Minibinder design against a Bifidobacterium dentium restriction endonuclease S subunit

Target sequence: MPFDVPENWTWSRLTDCSEAIVDCPHSTPKYFSEDTGYYAIDTNCMDYGWNQTGSRNLSKGEYEVRTVKLVPRPNDLVLSREASIGRAVILRDENYCLGQRVMLIRSGDNLDVKYLQLLLTSPYAWSLYRALNQGTGVKHINVSVIRNMLIPVPPLVEQRRIAAKVSEIRAMLAERFIASAV

Starting binder: MEAKINAIVSHIFVNYFFNKSDKRLKKTVEVFRKKFGKKADELVRAAFSLLGISKEKIEKLIKEV

Modelled complex:
């Protein structure tokens, strides 16, 4: 196993802890300026702060084509895998599909999605991304790399506690940083 | 700005929750100082307090870095 972890943790392949791991369709979707009620999320709709910063509008027909393999749902994780790689957003709304340069991970019953978000954006994940992309910078994350990634899996209660504590620290740091900017 | 915050919490995730040790906590203090300069030690105190690390241990870690 990669390294020692607390005794009640296990190491598992991400694919074995996931209900689904799906790459985006390869076609270029047609987008609209008006709100159509059907949305796509791509790399440009995400930032490194774990925020969804936007969406694309597309026709119902295009949405249906892009959801043939899987219909994204709230709590699915979207990971940018090309261009601005390593952004991770947890979907909150219905009627989304995957846009370009992203992949979707639906965690299984024993993997908390907020814990997974933290893991996939961590130095642990980045060391794996870099090891498979020899040369200057990491330009793309292979879906097979994500599927076969060994992840440290604590009990679900511990995963939730870790994610909640990190969120608490993030919020405190953001608050103090804003206060100091005045 | 969120990039600095995410960098810090990612280091806490790896260095506190995966394989905690005084050496790893000191490494986290170093990252705080690199990212936040003069404000770093104040933020370390707040963050480590939220992790449940005692005030005495926090001050020892800060002194040793």
């Amino acid at each position: 196993m990669p390294f020692d972890v607390p005794e009640n943790w296990t190491w598992s392949r991400l694919t074995d802890c996931s209900e689904a791991i799906v790459d985006c369709p390869h076609s270029t979707p047609k987008y609209f300026s008006e709100d159509t009620g059907y949305y796509a999320i791509d790399t440009n709709c995400m930032d490194y702060g774990w925020n969804q910063t936007g969406s694309r509008n597309l026709s119902k027909g295009e949405y249906e084509v892009r959801t043939v393999k899987l219909v994204p749902r709230p709590n699915d994780l979207v990971l940018s895998r090309e261009a601005s790689i390593g952004r991770a957003v947890i979907l909150r709304d219905e009627n989304y599909c995957l846009g370009q340069r992203v992949m979707l991970i639906r965690s299984g019953d024993n993997l908390d999605v907020k814990y997974l978000q933290l893991l996939l954006t961590s130095p642990y994940a980045w060391s794996l991304y870099r090891a498979l992309n020899q040369g200057t910078g990491v330009k793309h994350i292979n879906v097979s790399v994500i599927r076969n990634m060994l992840i440290p899996v604590p009990p679900l209660v511990e995963q939730r506690r870790i994610a909640a504590k990190v969120s608490e620290i993030r919020a405190m740091l953001a608050e103090r940083f804003i206060a100091s900017a005045v | 700005m969120e990039a600095k915050i995410n960098a810090i919490v990612s280091h806490i995730f790896v260095n506190y929750f995966f394989n905690k040790s005084d050496k790893r906590l000191k490494k986290t203090v170093e990252v705080f100082r690199k990212k936040f300069g003069k404000k770093a030690d104040e933020l370390v105190r707040a963050a480590f307090s939220l992790l449940g690390i005692s005030k005495e241990k926090i001050e020892k870690l800060i002194k040793e870095v």

The site centres on the target's helical stretch from Ile162 to Ser180, with neighbouring patches around Tyr115 to Tyr124 and Phe3, Trp9 and Pro152. The binder meets it mainly through its first and third helices. All structures and effects here come from a prediction model, and real binding may differ. Each variant is built on and compared with the reference, the best design so far. Substituted residues are the binder's, and the partners they contact are the target's.

The first variant combines N6M and F13K in helix 1. Asn6 hydrogen-bonds to the target's Arg170 and Tyr48 backbone, while Phe13 nestles among Tyr115, Leu118, Leu119, Ser122 and Ile162. Predicted binding is far weaker, and the model cannot place the binder reliably. Putting a charge in a hydrophobic pocket and removing a polar anchor could each be responsible.

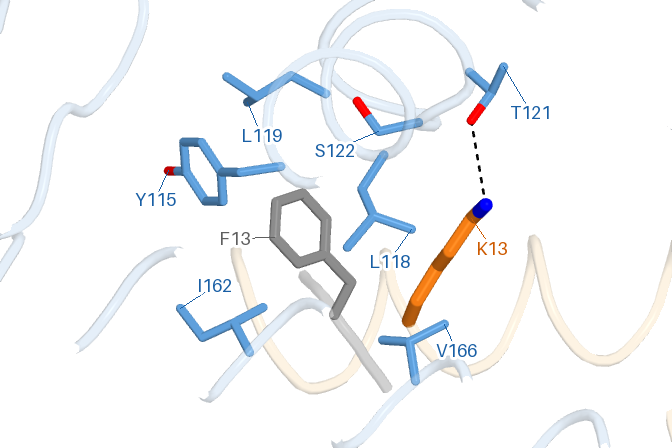
F13K near the target's Tyr115, Leu118, Leu119 and Ile162, with the old side chain gray, the new one orange and target residues blue. Only one of the repeated predictions is pictured each time, with dashes for its possible hydrogen bonds; a bond that most other predictions lack is treated as absent in the text.

I12L alters a helix 1 contact with the target's Ile169, and A47G removes a helix 3 methyl group that grazes Ile169 and Met172. This variant is a poorer predicted binder. Both positions keep their partners, so the contacts explain little, though glycine may destabilise the helix.

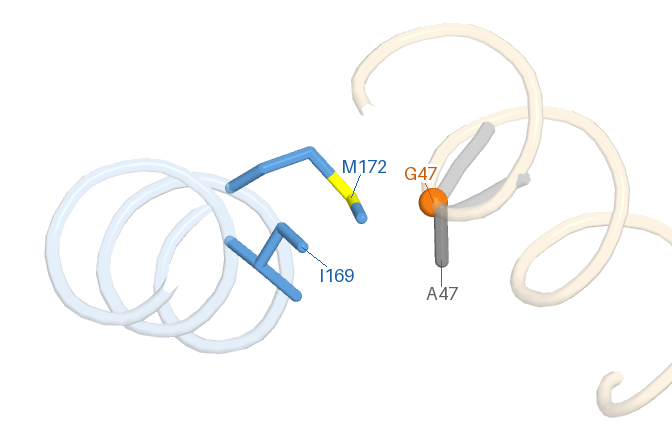
A47G beside the target's Ile169 and Met172.

Next come E2N and V9W. Glu2 hydrogen-bonds to the target's Asn51 but lies near the like-charged Asp47, and Val9 rests against Val166 and Arg170. The predicted effect is strongly negative. Asn2 finds no stable partner, while the new tryptophan reaches additionally to Leu118 and Thr121. Its ring may be too bulky here, or the loss of Glu2 may matter.

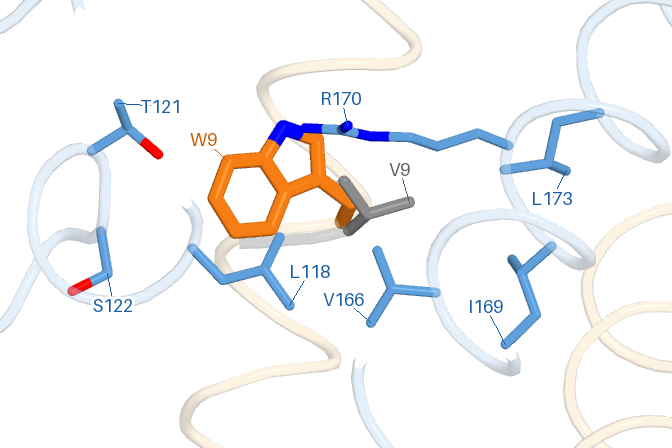
V9W among the target's Leu118, Thr121, Val166 and Arg170.

F17V replaces a ring lying against the target's Ile162 and Lys165, and A47F enlarges the alanine near Ile169 and Met172. Predicted affinity is much lower, with no dependable binding arrangement. Valine plausibly leaves a gap, while phenylalanine may crowd the target helix.

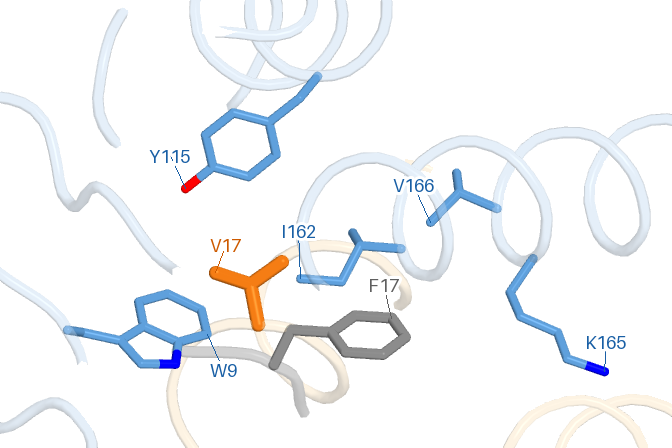
F17V near the target's Ile162, Lys165 and Val166.

V9L and F17Y revisit the valine against the target's Val166 and Arg170 and the ring against Ile162 and Lys165. Predicted binding is essentially unchanged, so the starting design remains the reference. Leu9 adds Ile169, and Tyr17 trades Lys165 for the target's Trp9. Both changes may be tolerated, or their effects may cancel.

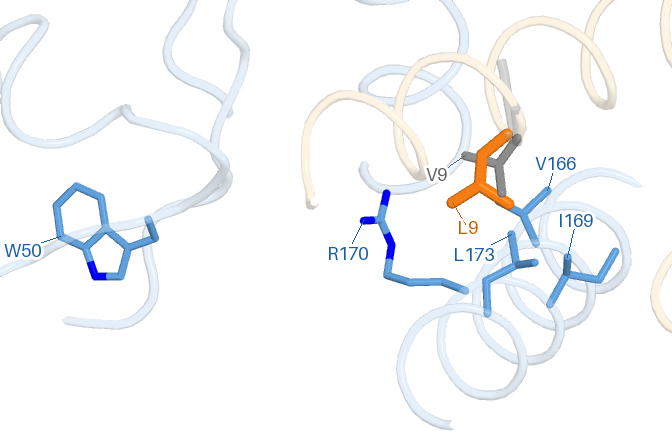
V9L beside the target's Val166, Ile169 and Arg170.

I5L reshapes a side chain touching the target's Arg170, Leu173 and Ala174, and N19Q lengthens a loop residue that only brushes Asp4. The pair is predicted to boost binding and becomes the reference. Leu5 keeps the same partners, and Gln19 reaches Phe3. The binder's Glu2 gains a salt bridge to Arg170 and its His11 meets Pro123, although Ile8 draws away from Leu173 and Glu42 loses its bridge to Arg176. Glutamine's reach or leucine's preference for helices could underlie the gain.

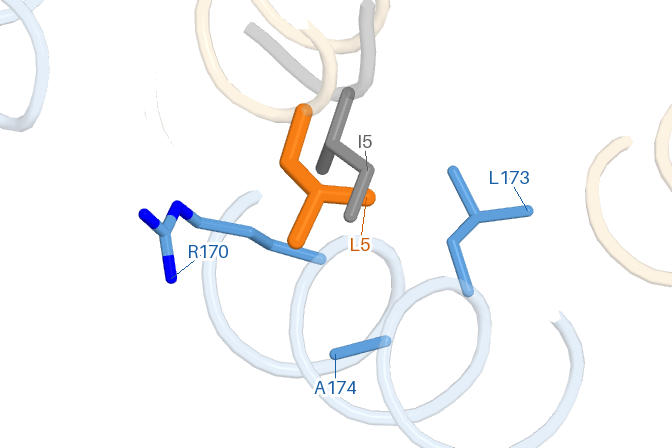
I5L against the target's Arg170, Leu173 and Ala174.

The next variant carries N6F and I8E. Asn6 now hydrogen-bonds to the target's Arg170 and the backbone of Tyr48 and Gly49, and also touches Trp50; Ile8 just skims Leu173. Predicted binding is much weaker. The binder shifts, bringing Phe6 against Leu173, Ala174 and Phe177, leaving Glu8 at the fringe of Tyr48, and breaking the bridge between Glu2 and Arg170. As with N6M, losing the asparagine's hydrogen bonds may unseat helix 1.

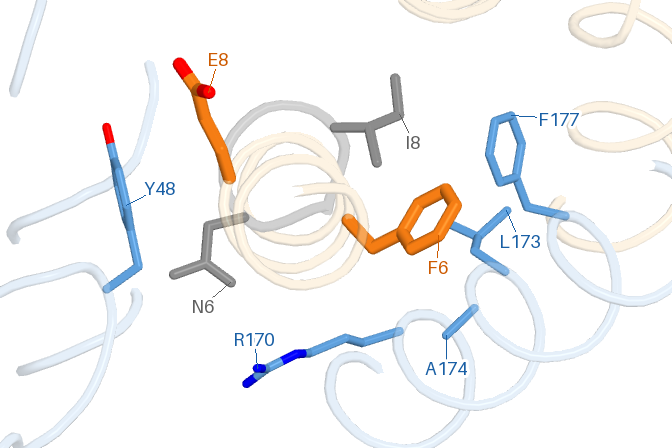
N6F and I8E near the target's Tyr48, Arg170, Leu173 and Phe177, with the old binder overlaid on the new pose.

F18W enlarges the ring touching the target's Phe3, Trp9, Leu119 and Pro152, while L43N puts an amide in place of the helix 3 leucine against Leu173 and Arg176. The result is a better predicted binder, and both substitutions are carried forward. Trp18 adds Tyr124 and a hydrogen bond to Tyr115. Asn43 stays against Leu173 and hydrogen-bonds to Arg176, which also regains its salt bridge with the binder's Glu42. The added polar pairings probably help, though neither substitution is tested alone.

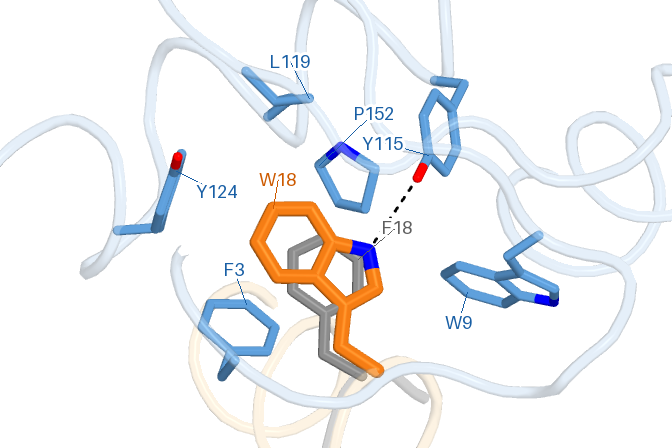
F18W among the target's Phe3, Trp9, Tyr115, Tyr124 and Pro152.

F13W enlarges the ring in the target's Leu118 and Leu119 pocket. It comes with L50N, at a leucine that covers Glu168, Ile169 and Met172 and hydrogen-bonds through its backbone to Lys165. Together they are predicted to diminish binding sharply. Trp13 keeps the pocket contacts, but the binder's Trp18 loses its bond to Tyr115. Asn50 adds a hydrogen bond to Lys165 while giving up Glu168 and Met172. An overfilled pocket and reduced nonpolar coverage are both possible causes.

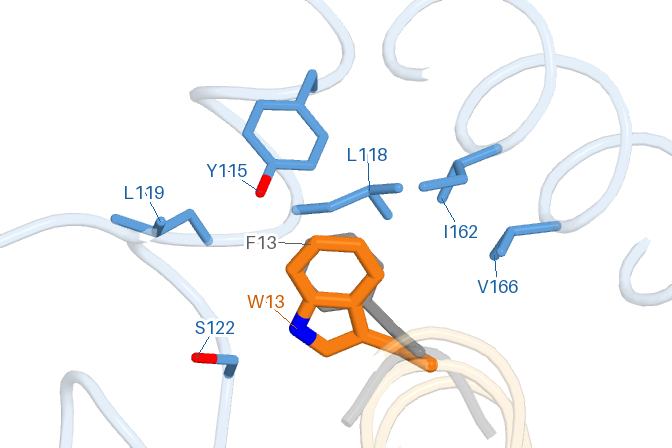
F13W beside the target's Tyr115, Leu118, Leu119 and Ile162.

H11Y changes the ring against the target's Pro123, and W18L shrinks the residue bonded to Tyr115 and surrounded by Phe3, Trp9, Leu119, Tyr124 and Pro152. Predicted affinity is higher, making this the new reference. Leu18 retains only Phe3, Trp9 and Pro152, while Tyr11 stays on Pro123, now joined by the binder's Val14. Tyrosine may stack better on proline, or leucine may let the helix settle. Evidently the bond to Tyr115 is dispensable in the model.

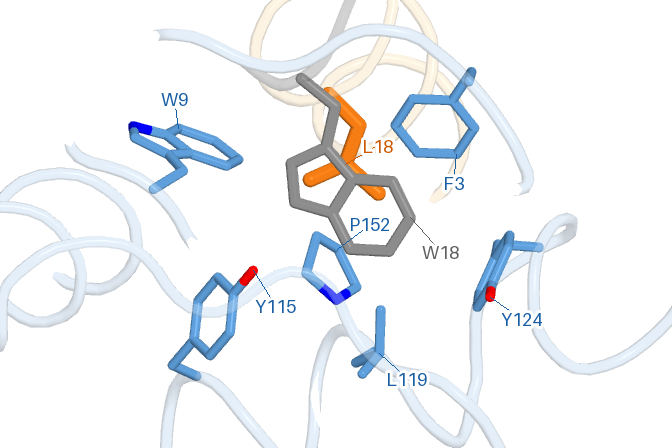
W18L near the target's Phe3, Trp9, Tyr115 and Pro152.

F13L and F17Y alter the pocket residue and the neighbouring ring, which now spans the target's Ile162, Lys165 and Val166. The predicted effect is negative. Leu13 holds only Leu118 and Leu119, and Tyr17 only Ile162. Since F17Y appeared earlier in a neutral variant, an underfilled pocket at position 13 is the likelier, though unproven, cause.

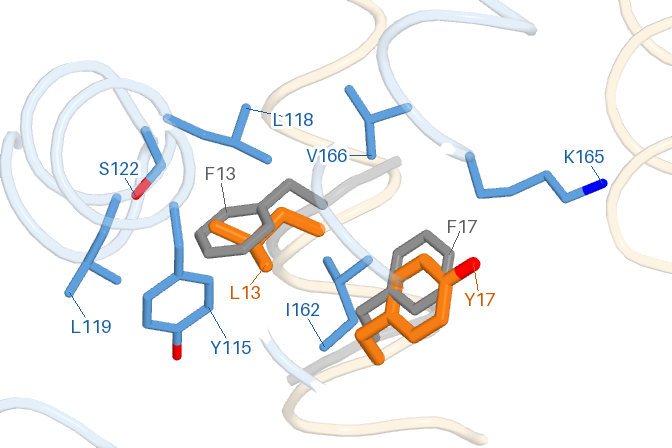
F13L and F17Y near the target's Leu118, Leu119, Ile162 and Lys165.

F36W enlarges a helix 2 ring against the target's Leu173 and Phe177, and L50R brings charge to the leucine over Glu168, Ile169 and Met172. Predicted affinity stays about level, and the reference stands. Trp36 adds Arg176, and Arg50 forms a salt bridge with Glu168 while still covering Ile169 and Met172, probably with its long aliphatic stem. These gains may be offset as the binder's Ile12 leaves Ile169 and Glu42 loses Arg176.

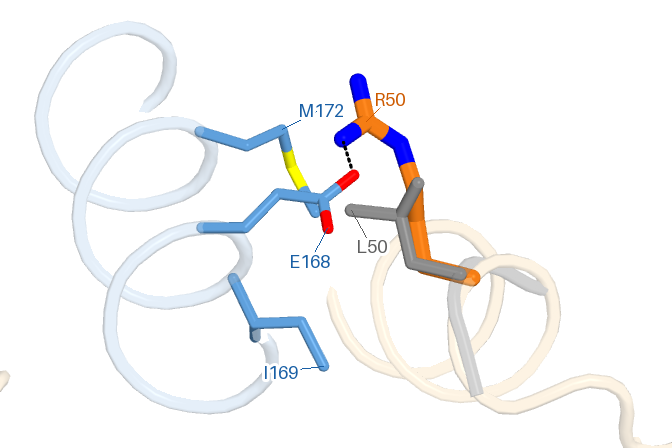
L50R beside the target's Glu168, Ile169 and Met172.

F17L removes the ring over the target's Ile162, Lys165 and Val166, and F36N removes the one against Leu173 and Phe177. Predicted binding is weaker. Leu17 keeps just Ile162, Asn36 keeps just Phe177, and the bridge from the binder's Glu42 to Arg176 disappears. The smaller side chains probably cover too little hydrophobic surface.

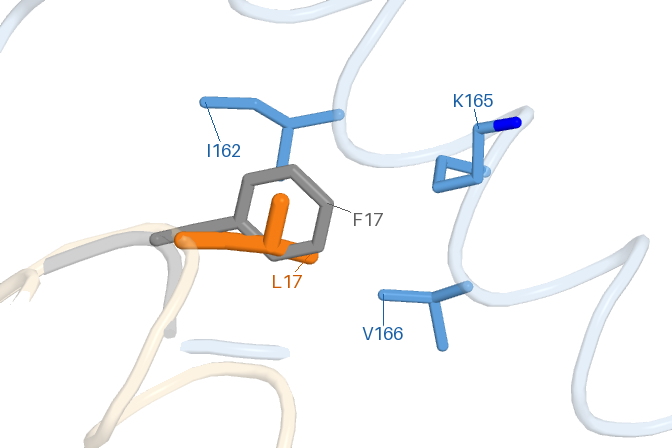
F17L near the target's Ile162, Lys165 and Val166.

E2T replaces the glutamate paired with the target's Arg170, and F32Y adds a hydroxyl to a helix 2 ring touching Leu173. This is a far poorer predicted binder. Thr2 merely grazes Gly49, and Tyr32 hardly meets Leu173. The lost acid is a plausible cause, consistent with the E2N variant, although the hydroxyl may also fit badly in nonpolar surroundings.

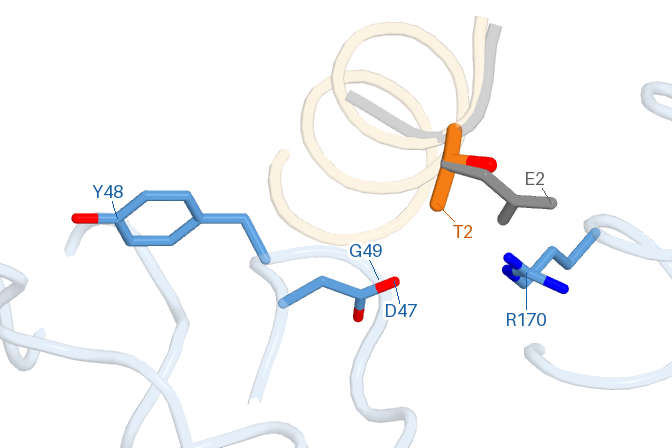
E2T near the target's Asp47, Gly49 and Arg170.

V9F and A47V enlarge the valine against the target's Val166 and Arg170 and the alanine at the edge of Ile169 and Met172. Predicted affinity is far lower. Phe9 adds Ile169, and Val47 presses against Ile169, Met172 and Leu173, but the binder's Leu5 loses Arg170 and Phe32 loses Leu173. The extra bulk may wedge the helices away from the target, echoing the V9W and A47F variants.

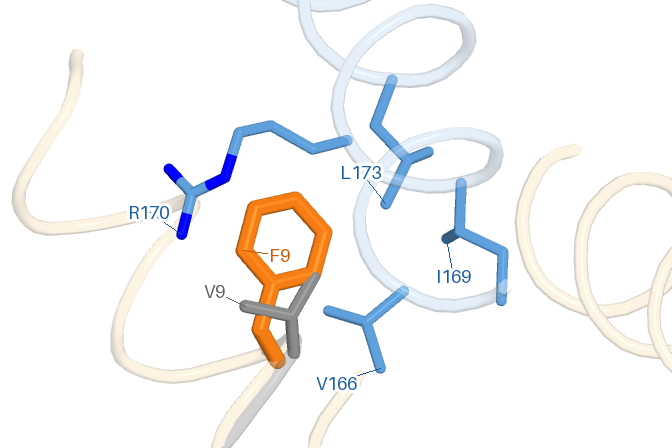
V9F against the target's Val166, Ile169 and Arg170.

The best design is therefore the reference reached with H11Y and W18L. It differs from the start by I5L, H11Y, F18L, N19Q and L43N, and is a far better predicted binder with a confidently modelled interface.

Final binder: MEAKLNAIVSYIFVNYFLQKSDKRLKKTVEVFRKKFGKKADENVRAAFSLLGISKEKIEKLIKEV

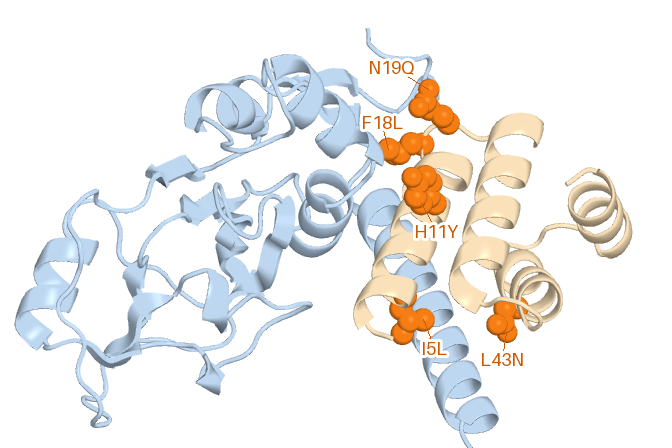
The final complex, with the target pale blue, the binder pale orange and side chains that differ from the start as orange spheres.

Although paired substitutions leave individual effects uncertain, the predictions favor a closely fitted hydrophobic face. Phenylalanine suits binder position 13, in the target's Leu118 and Leu119 pocket, and aromatic rings suit 17, over Ile162, and 36, over Leu173 and Phe177. The best design also places Tyr11 on the target's Pro123, Leu18 and Gln19 by Phe3, and Leu5 and Phe32 against Leu173. Position 9 appears to need a modest aliphatic residue, 47 an alanine, and 50 enough nonpolar length to cover Ile169 and Met172.

Around that face, the predictions favor an acid and an amide for each flanking target arginine: Glu2 and Asn6 for Arg170, Glu42 and Asn43 for Arg176. They argue against removing the polar groups at 2 and 6, changing the size or charge of 13, shrinking 17 or 36, placing rings at 9, or moving away from alanine at 47.